How does a binder grip a surface that mixes oily side chains, exposed backbone and charges of both signs? That is the problem at this site on an acetyl esterase from Actinomycetes. The binder is a nanobody, numbered sequentially along its chain. All structures and binding outcomes here are computed predictions, and none has been measured.

Target: MTVPDLSTLRARRPPADRPKGPALAHIDDRDGPGGLRLRHYRPREEARPLVVFVHGGGFVMCDLDSHDRTCRRIADACDVEVLAVDYRRAPEHPYPAAIDDVVAVLRWAAPVAVAGDSAGGYLATMACLRLRDAGERLPAAQILVCPNTDLTLSQPSIVEKGTGHGLDADFLEWVVAQWTPDPADRAPASPLLAADLRGLPAAVIVTAEHDALRDEGDAYARRLADAGVRVRHRQEPGLEHGFIQNMDLTSAAAAAAADRLFADIRALTTG

Starting nanobody: QVQLQESGGGLVQPGGSLRLSCAASGTDFLTYFVGWYRQAPGKERELVASIGFLGRINYAESVEGRFTISRDNVKNTLYLQMNSLKPEDTAMYYCRDRLYGSWGQGTQVTVSS

This is the structural model for those sequences.
């Protein structure tokens, strides 16, 4: 058995017959800070609150296209603008490159919220930590869906759910090694293990029952709440890692979970 | 794009054998984590056997020693050899590409006298 080469992993595209998601008034690719590629989703002609979206993919894979449907759904259901970030990926650009990219976009765009799934959730909350530590303007909210929060991979669900539930422990070990090639960086680069979580943005954190990352997401929600951060936290029963992207197309439970997430985003972005 | 087609199901007597196949098109899915799942009527879908990203093979306790998962890189095909079949193995069997999380329509296995 061999690990697929990186170009093959990154060349995969959604099936051609998958619904593209809701039509929006405008979807435009544009340049951002440092020449980063961004995709701007506008649900209508009038300006709406802006959410920066950071895609998952284990720090190594995925792009603006892989999460296009998710971004369309957020923009439509929540009546927000979405700005998706094509951040530099590992292993070519290991820790902290993608965090630096997200920080640059947050400074530049000044969104009301930052959102991300999986590795994108990790990047979103780490960017918030960086901005807080620098004394800079934070988004009002962070929205973290099945986020990585503990790069040591030491939480119980890594073992309990790390086989056969859509995100396996050996894949997680591999992507963490690409993102943080020096093992000594893994604990310091884990938002769950940060010494101080005070002053971070209000959080929506959603985890899935059948997810290797479940316990680290749940634990991060608890630590944020203990630090005085306003947190809306749910563990969605019966769902797996990645449920937000396309599982609504075949699962009523995943569709309902997505609707709950969208209601939370609306609540945080329309006040 | 990845499309998955399961085949090889059928009716078999207890103690019999079947070999399931899952063919993928559009990409080399054998370079990704793959698995076989089953769903009996009125029950949740459960993992039967998997080959992890780094090649680690895992089996559900209920099938260990009776079922064998394998893959053929040349044919881009995942297999499940099912021996010593029991009535409780009756289910719709699915294969899954982990990267996209997609399910096929499945192939029915029925074990009855």
């Amino acid at each position: 058995m061999t690990v697929p080469d990186l170009s093959t992993l990154r060349a995969r595209r959604p099936p051609a017959d998958r619904p593209k998601g809701p039509a929006l008034a405008h979807i435009d690719d544009r340049d951002g800070p440092g020449g980063l590629r961004l995709r701007h989703y506008r649900p209508r002609e009038e300006a709406r609150p802006l959410v920066v979206f950071v895609h998952g993919g284990g720090f190594v894979m995925c792009d603006l296209d892989s999460h296009d449907r998710t971004c369309r759904r957020i923009a439509d259901a929540c009546d927000v603008e979405v700005l998706a970030v094509d951040y530099r990926r590992a292993p070519e650009h290991p820790y902290p490159a993608a965090i630096d990219d997200v920080v640059a976009v947050l400074r530049w765009a000044a969104p009301v919220a930052v959102a991300g799934d999986s590795a994108g959730g990790y990047l979103a909350t780490m960017a918030c930590l960086r901005l807080r530590d620098a004394g800079e303007r934070l988004p009002a909210a962070q929205i973290l869906v099945c986020p990585n929060t503990d790069l040591t991979l030491s939480q119980p669900s890594i073992v309990e759910k790390g086989t056969g539930h859509g995100l396996d422990a050996d894949f997680l070990e591999w992507v963490v090694a690409q993102w943080t090639p020096d093992p000594a960086d893994r604990a310091p680069a884990s938002p769950l293990l940060a010494a101080d979580l005070r002053g971070l943005p209000a959080a929506v954190i959603v985890t899935a029952e059948h997810d290797a990352l479940r316990d680290e997401g749940d634990a991060y929600a608890r630590r944020l709440a203990d630090a005085g951060v306003r947190v809306r936290h749910r563990q969605e029963p019966g769902l797996e890692h990645g449920f937000i992207q396309n599982m609504d197309l075949t699962s009523a439970a995943a569709a309902a979970a997505a609707d709950r997430l969208f209601a939370d985003i609306r609540a945080l972005t329309t006040g | 794009q990845v499309q998955l087609q399961e085949s090889g199901g059928g009716l078999v007597q207890p103690g019999g054998s079947l070999r399931l196949s899952c063919a993928a098109s559009g990409t080399d899915f054998l370079t990704y984590f793959v698995g076989w799942y089953r769903q009996a009527p009125g029950k949740e879908r459960e993992l039967v056997a998997s080959i992890g990203f780094l090649g680690r093979i895992n089996y559900a306790e209920s099938v260990e020693g009776r079922f064998t998962i394998s893959r053929d890189n040349v044919k881009n095909t995942l297999y499940l050899q099912m021996n010593s079949l029991k009535p409780e193995d009756t289910a719709m069997y699915y294969c899954r590409d982990r990267l996209y999380g997609s399910w096929g329509q499945g192939t029915q296995v029925t074990v009855s006298s």

Each variant is compared with the working design, the best so far, beginning with this one.

## Variant 1: CDR2

In the binder, F53 rests on the target's V3, P4, F171 and W174, while L54 touches V3 and D170 and hydrogen-bonds to D170 through its backbone. Is F53->P/L54->I predicted to be better, worse or a tie?

Result: Worse. No reliable pose emerges. Proline probably cannot cover the hydrophobic patch as phenylalanine does, though isoleucine may share the blame.

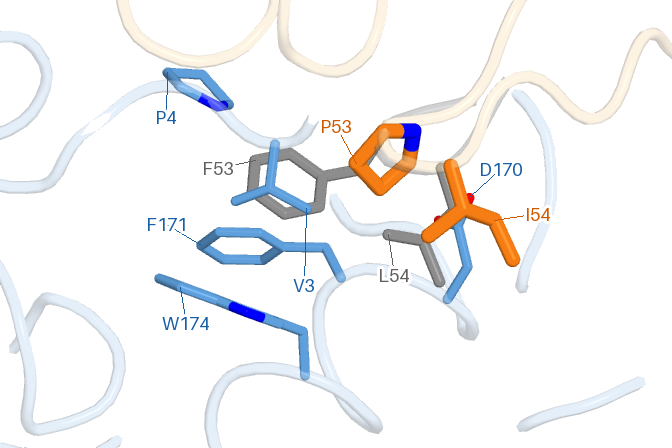
F53->P/L54->I laid onto the earlier pose near target V3, P4, D170, F171 and W174, with old side chains gray, new ones orange and target residues blue. These views use one predicted model apiece and draw its polar contacts as dashes; the discussion ignores those that don't recur across predictions.

## Variant 2: CDR1 and CDR2

Binder T31 sits against target P4, and G55 grazes M1 and D170. Does T31->L/G55->S weaken or strengthen predicted binding?

Result: Neither; it holds about steady. L31 finds no lasting partner and S55 only brushes target T2, so the extra bulk seems to go unused.

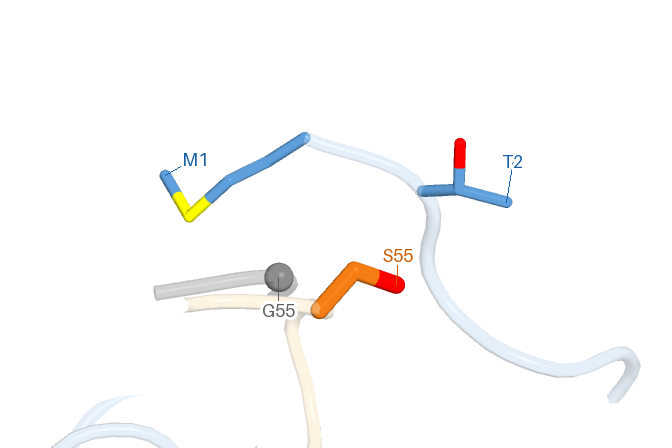
G55->S beside target M1 and T2.

## Variant 3: CDR2 and CDR3

Binder G52 skims target D168 and D170, and Y100 hydrogen-bonds to the backbone of R13. Should G52->S/Y100->W help, hurt or be neutral?

Result: It helps in the model, and both substitutions join the working design. S52 hydrogen-bonds to target D170, while W100 lies along R12, R13, P14 and P15. A small hydroxyl suits a carboxylate and a broad ring suits prolines, so either could be responsible.

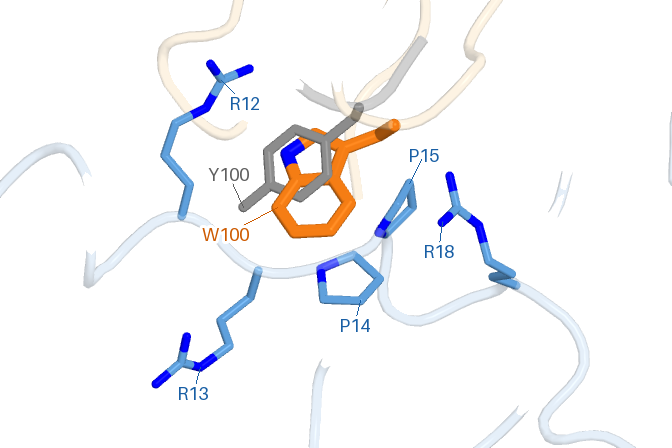
Y100->W with target R12, R13, P14, P15 and R18.

## Variant 4: CDR1

Binder D28 is in faint contact with target R12, and Y32 now leans on P4. Does the prediction for D28->G/Y32->F favor binding or disfavor it?

Result: Neither, it seems, so the pair is left behind. G28 grazes target T8 and R12, and F32 settles against L9 and R12. Binder F33 loses target F171, suggesting that contacts are merely traded.

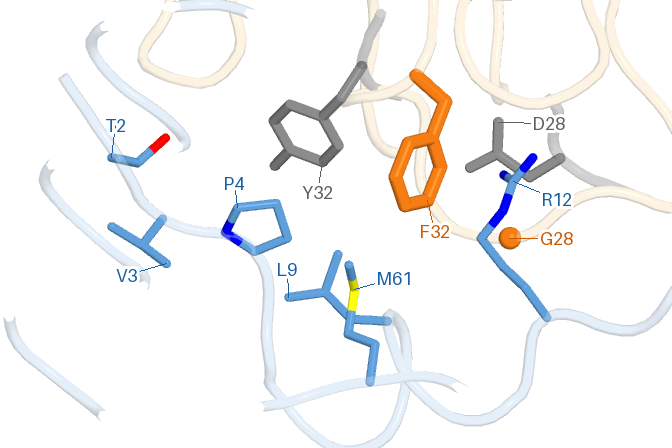
D28->G/Y32->F among target T2, V3, P4, L9, R12 and M61.

## Variant 5: CDR3

Binder R96 forms a salt bridge with target E240, whereas S102 has no regular partner. With R96->Y/S102->G, would the modelled complex be more or less stable?

Result: Less stable. Y96 only brushes target M247, and G102 only R18. Tyrosine has no positive charge to offer E240, which is the likeliest cause.

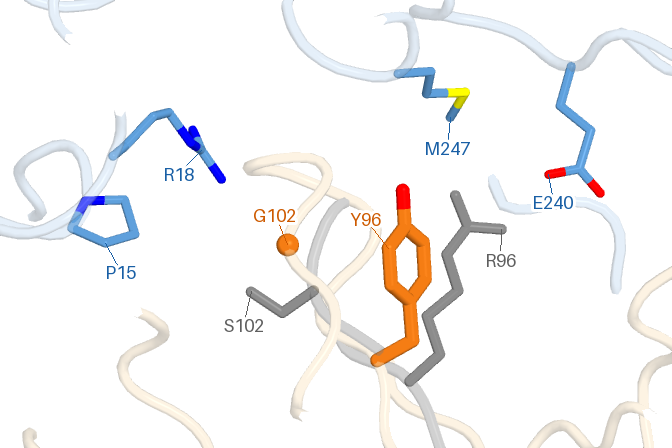
R96->Y/S102->G near target P15, R18, E240 and M247.

## Variant 6: CDR1 and CDR2

Binder Y32 still rests on target P4, and I57 makes no steady contact. Would you expect Y32->F/I57->T to give a stronger or weaker binder?

Result: Neither; predicted binding is comparable. F32 meets target R12, and T57 stays uninvolved. Binder R98 gains a salt bridge to D168, perhaps offset as binder F33 and N58 release F171 and T163.

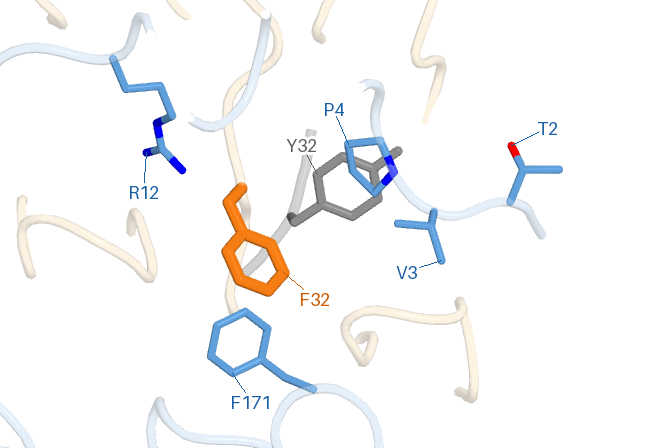
Y32->F with target T2, V3, P4, R12 and F171.

## Variant 7: CDR2 and CDR3

Binder L54 touches target V3 and D170, bonding to the latter through its backbone, while G101 has no lasting contact. Which label fits L54->R/G101->D: better, worse or tie?

Result: Better, by prediction, and both are kept. R54 preserves the backbone bond and lies against target M1 and D170. D101 meets M247 and makes a backbone hydrogen bond with R18. Each new charge lands near an opposite one, which may help, although neither forms a salt bridge.

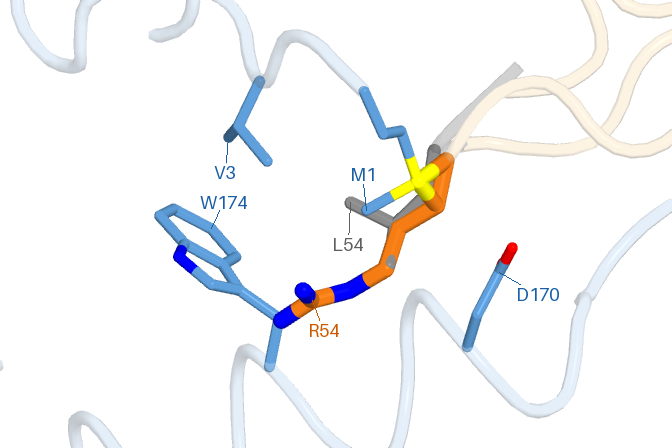
L54->R beside target M1, V3, D170 and W174.

## Variant 8: CDR1

Binder D28 now has no consistent partner on the target. Does D28->G alone weaken or strengthen computed binding?

Result: It strengthens it, and is carried forward. G28 only grazes target T8 and R12, but binder T31 regains P4 and R98 bonds to the backbone of H165. Glycine may let the loop settle. Variant 4 included it and tied, so context apparently matters.

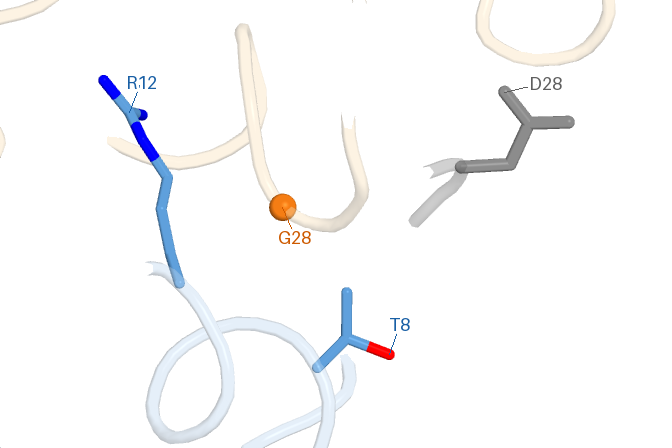
D28->G near target T8 and R12, with the old binder laid onto the new pose.

## Variant 9: CDR1 and CDR3

Binder T31 contacts target P4, and R96 pairs with E240. How would you rate T31->D/R96->T: helpful, harmful or neutral?

Result: Very harmful to predicted binding. D31 scarcely reaches target T2, and T96 holds nothing. The salt bridge is lost again, and a carboxylate beside nonpolar P4 may add to the cost.

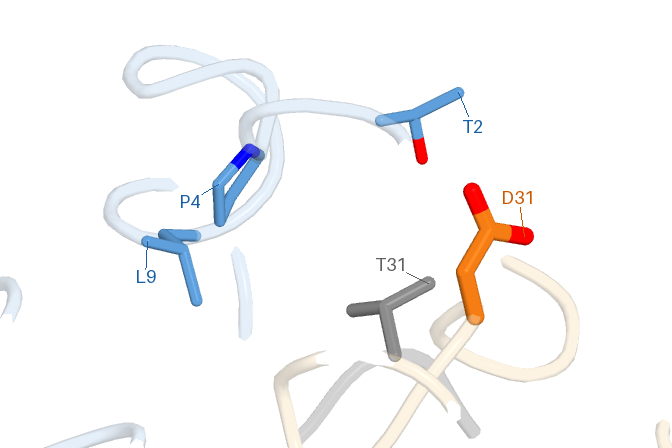
T31->D near target T2, P4 and L9.

## Variant 10: CDR2

Binder S52 touches target D168 and hydrogen-bonds to D170, while F53 covers V3, P4, F171 and W174. Does S52->D/F53->S favor or disfavor binding?

Result: The prediction strongly disfavors it, and yields no trustworthy pose. Aspartate is probably repelled by the target's aspartates, and serine would leave the hydrophobic patch bare. The two effects cannot be separated.

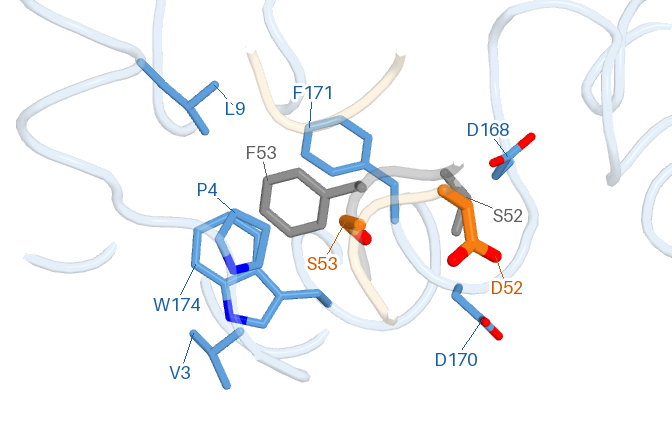
S52->D/F53->S with target V3, P4, L9, D168, D170, F171 and W174.

## Variant 11: CDR1

Binder Y32 now lies against target F171. Would Y32->R make the complex more or less stable?

Result: Far less stable, as computed. R32 touches target T2 and P4 and hydrogen-bonds to T2, but binder T31 loses P4 and F33 loses G164 and G166. Since phenylalanine is tolerated here, the aromatic ring seems to matter more than new polar bonds.

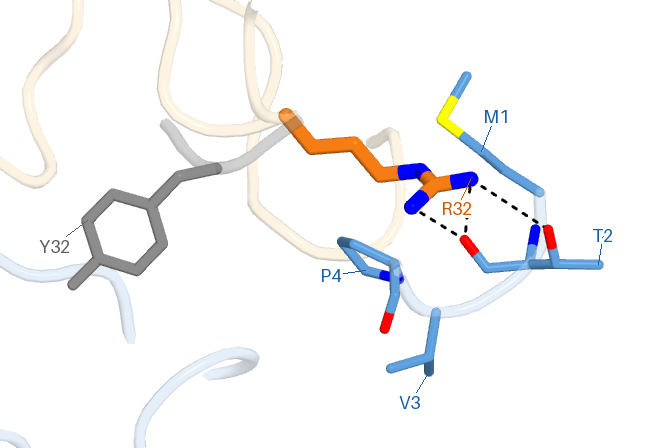
Y32->R near target M1, T2, V3 and P4, with the old binder laid onto the new pose.

## Variant 12: CDR2 and CDR3

Binder S50 grazes target G164, and R96 retains its bridge to E240. Is the S50->L/R96->S binder stronger or weaker?

Result: Weaker, in the model. L50 only skims target T163, G164 and D168, and S96 has no steady partner. Every replacement of R96 has accompanied a decline, which points to the salt bridge, though none was tested alone.

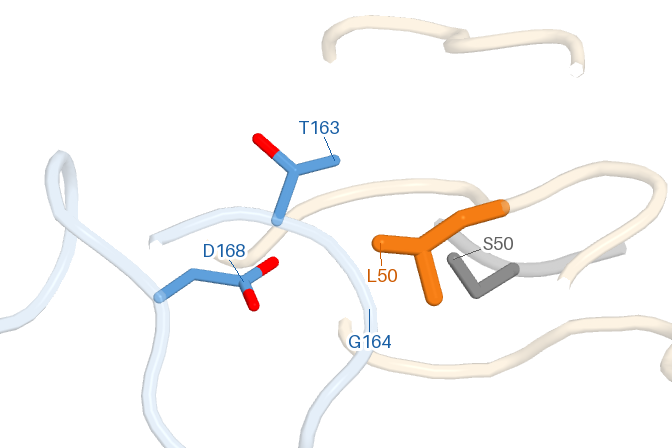
S50->L beside target T163, G164 and D168.

## Variant 13: CDR1 and CDR3

Binder Y32 rests on target F171. R98 touches G166, bonds to the backbones of H165 and H241, and forms a salt bridge with E240. Is Y32->F/R98->S better, worse or a tie?

Result: Predicted to be better, and both are adopted. F32 stays on target F171, and S98 hydrogen-bonds to the G166 backbone. Binder F53 adds contacts with D168 and D170, and W100 reaches C62. A smaller residue at 98 may allow closer seating while R96 still serves E240, but neither substitution is isolated.

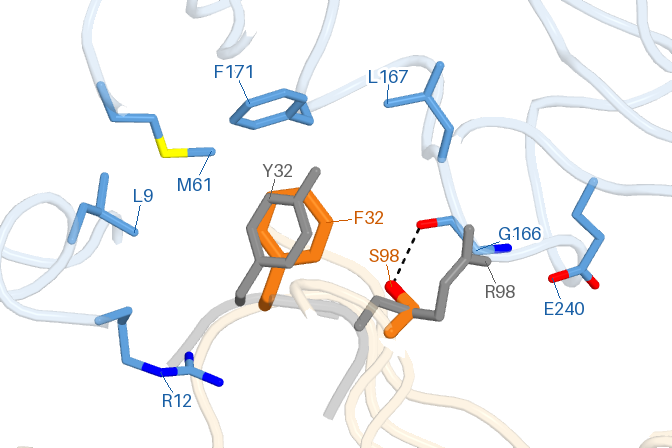
Y32->F/R98->S among target L9, R12, M61, G166, L167, F171 and E240.

## Variant 14: CDR2

Binder N58 only brushes target T163 and G164. Does N58->K weaken or strengthen binding?

Result: It weakens predicted binding. K58 lies against target T163 and bonds to its backbone, while binder F33 loses D168. These contacts do not clearly explain the decline.

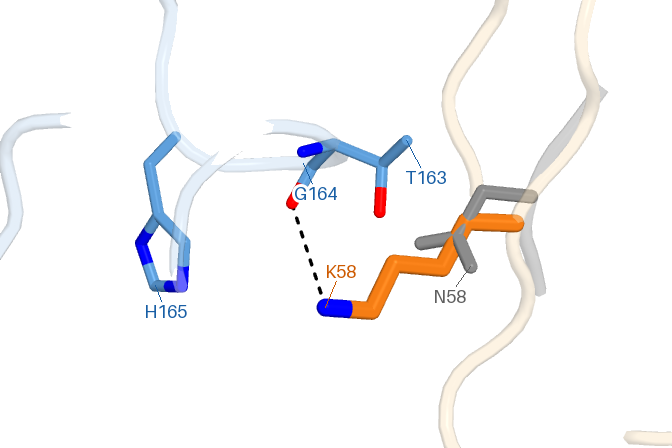
N58->K beside target T163, G164 and H165.

## What the target wants

The best design is variant 13, which carries D28->G/Y32->F/G52->S/L54->R/R98->S/Y100->W/G101->D. It is predicted to bind far better than the start, with a confidently modelled interface.

Final nanobody: QVQLQESGGGLVQPGGSLRLSCAASGTGFLTFFVGWYRQAPGKERELVASISFRGRINYAESVEGRFTISRDNVKNTLYLQMNSLKPEDTAMYYCRDSLWDSWGQGTQVTVSS

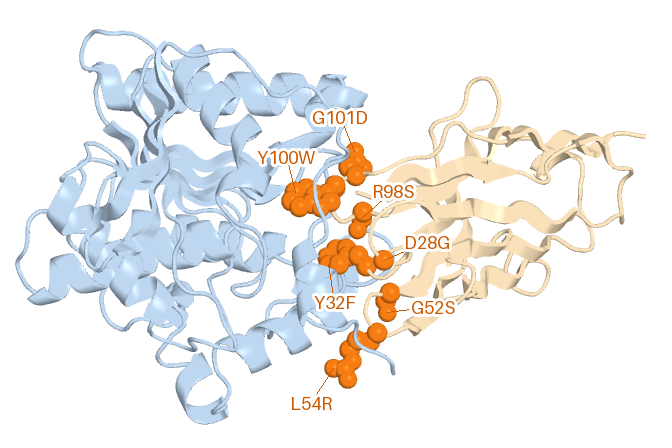
The final complex, with the target pale blue, the binder pale orange and side chains that differ from the start as orange spheres.

The predictions favor aromatic rings at binder positions 53 for the target's V3, P4, F171 and W174 patch, 32 for F171, and 100 for the stretch from R12 to P14. They favor keeping R96 opposite target E240, and binder D97 remains paired with target R12. Small hydroxyl side chains at 52 and 98 suit target D170 and the G166 backbone. Flexible G28 helps in the later design, and R54 and D101 help as a pair.

The same predictions argue against removing R96, replacing the ring at 32 or 53, putting an acid at 52, or placing lysine at 58. A new hydrogen bond alone is no promise of better predicted binding.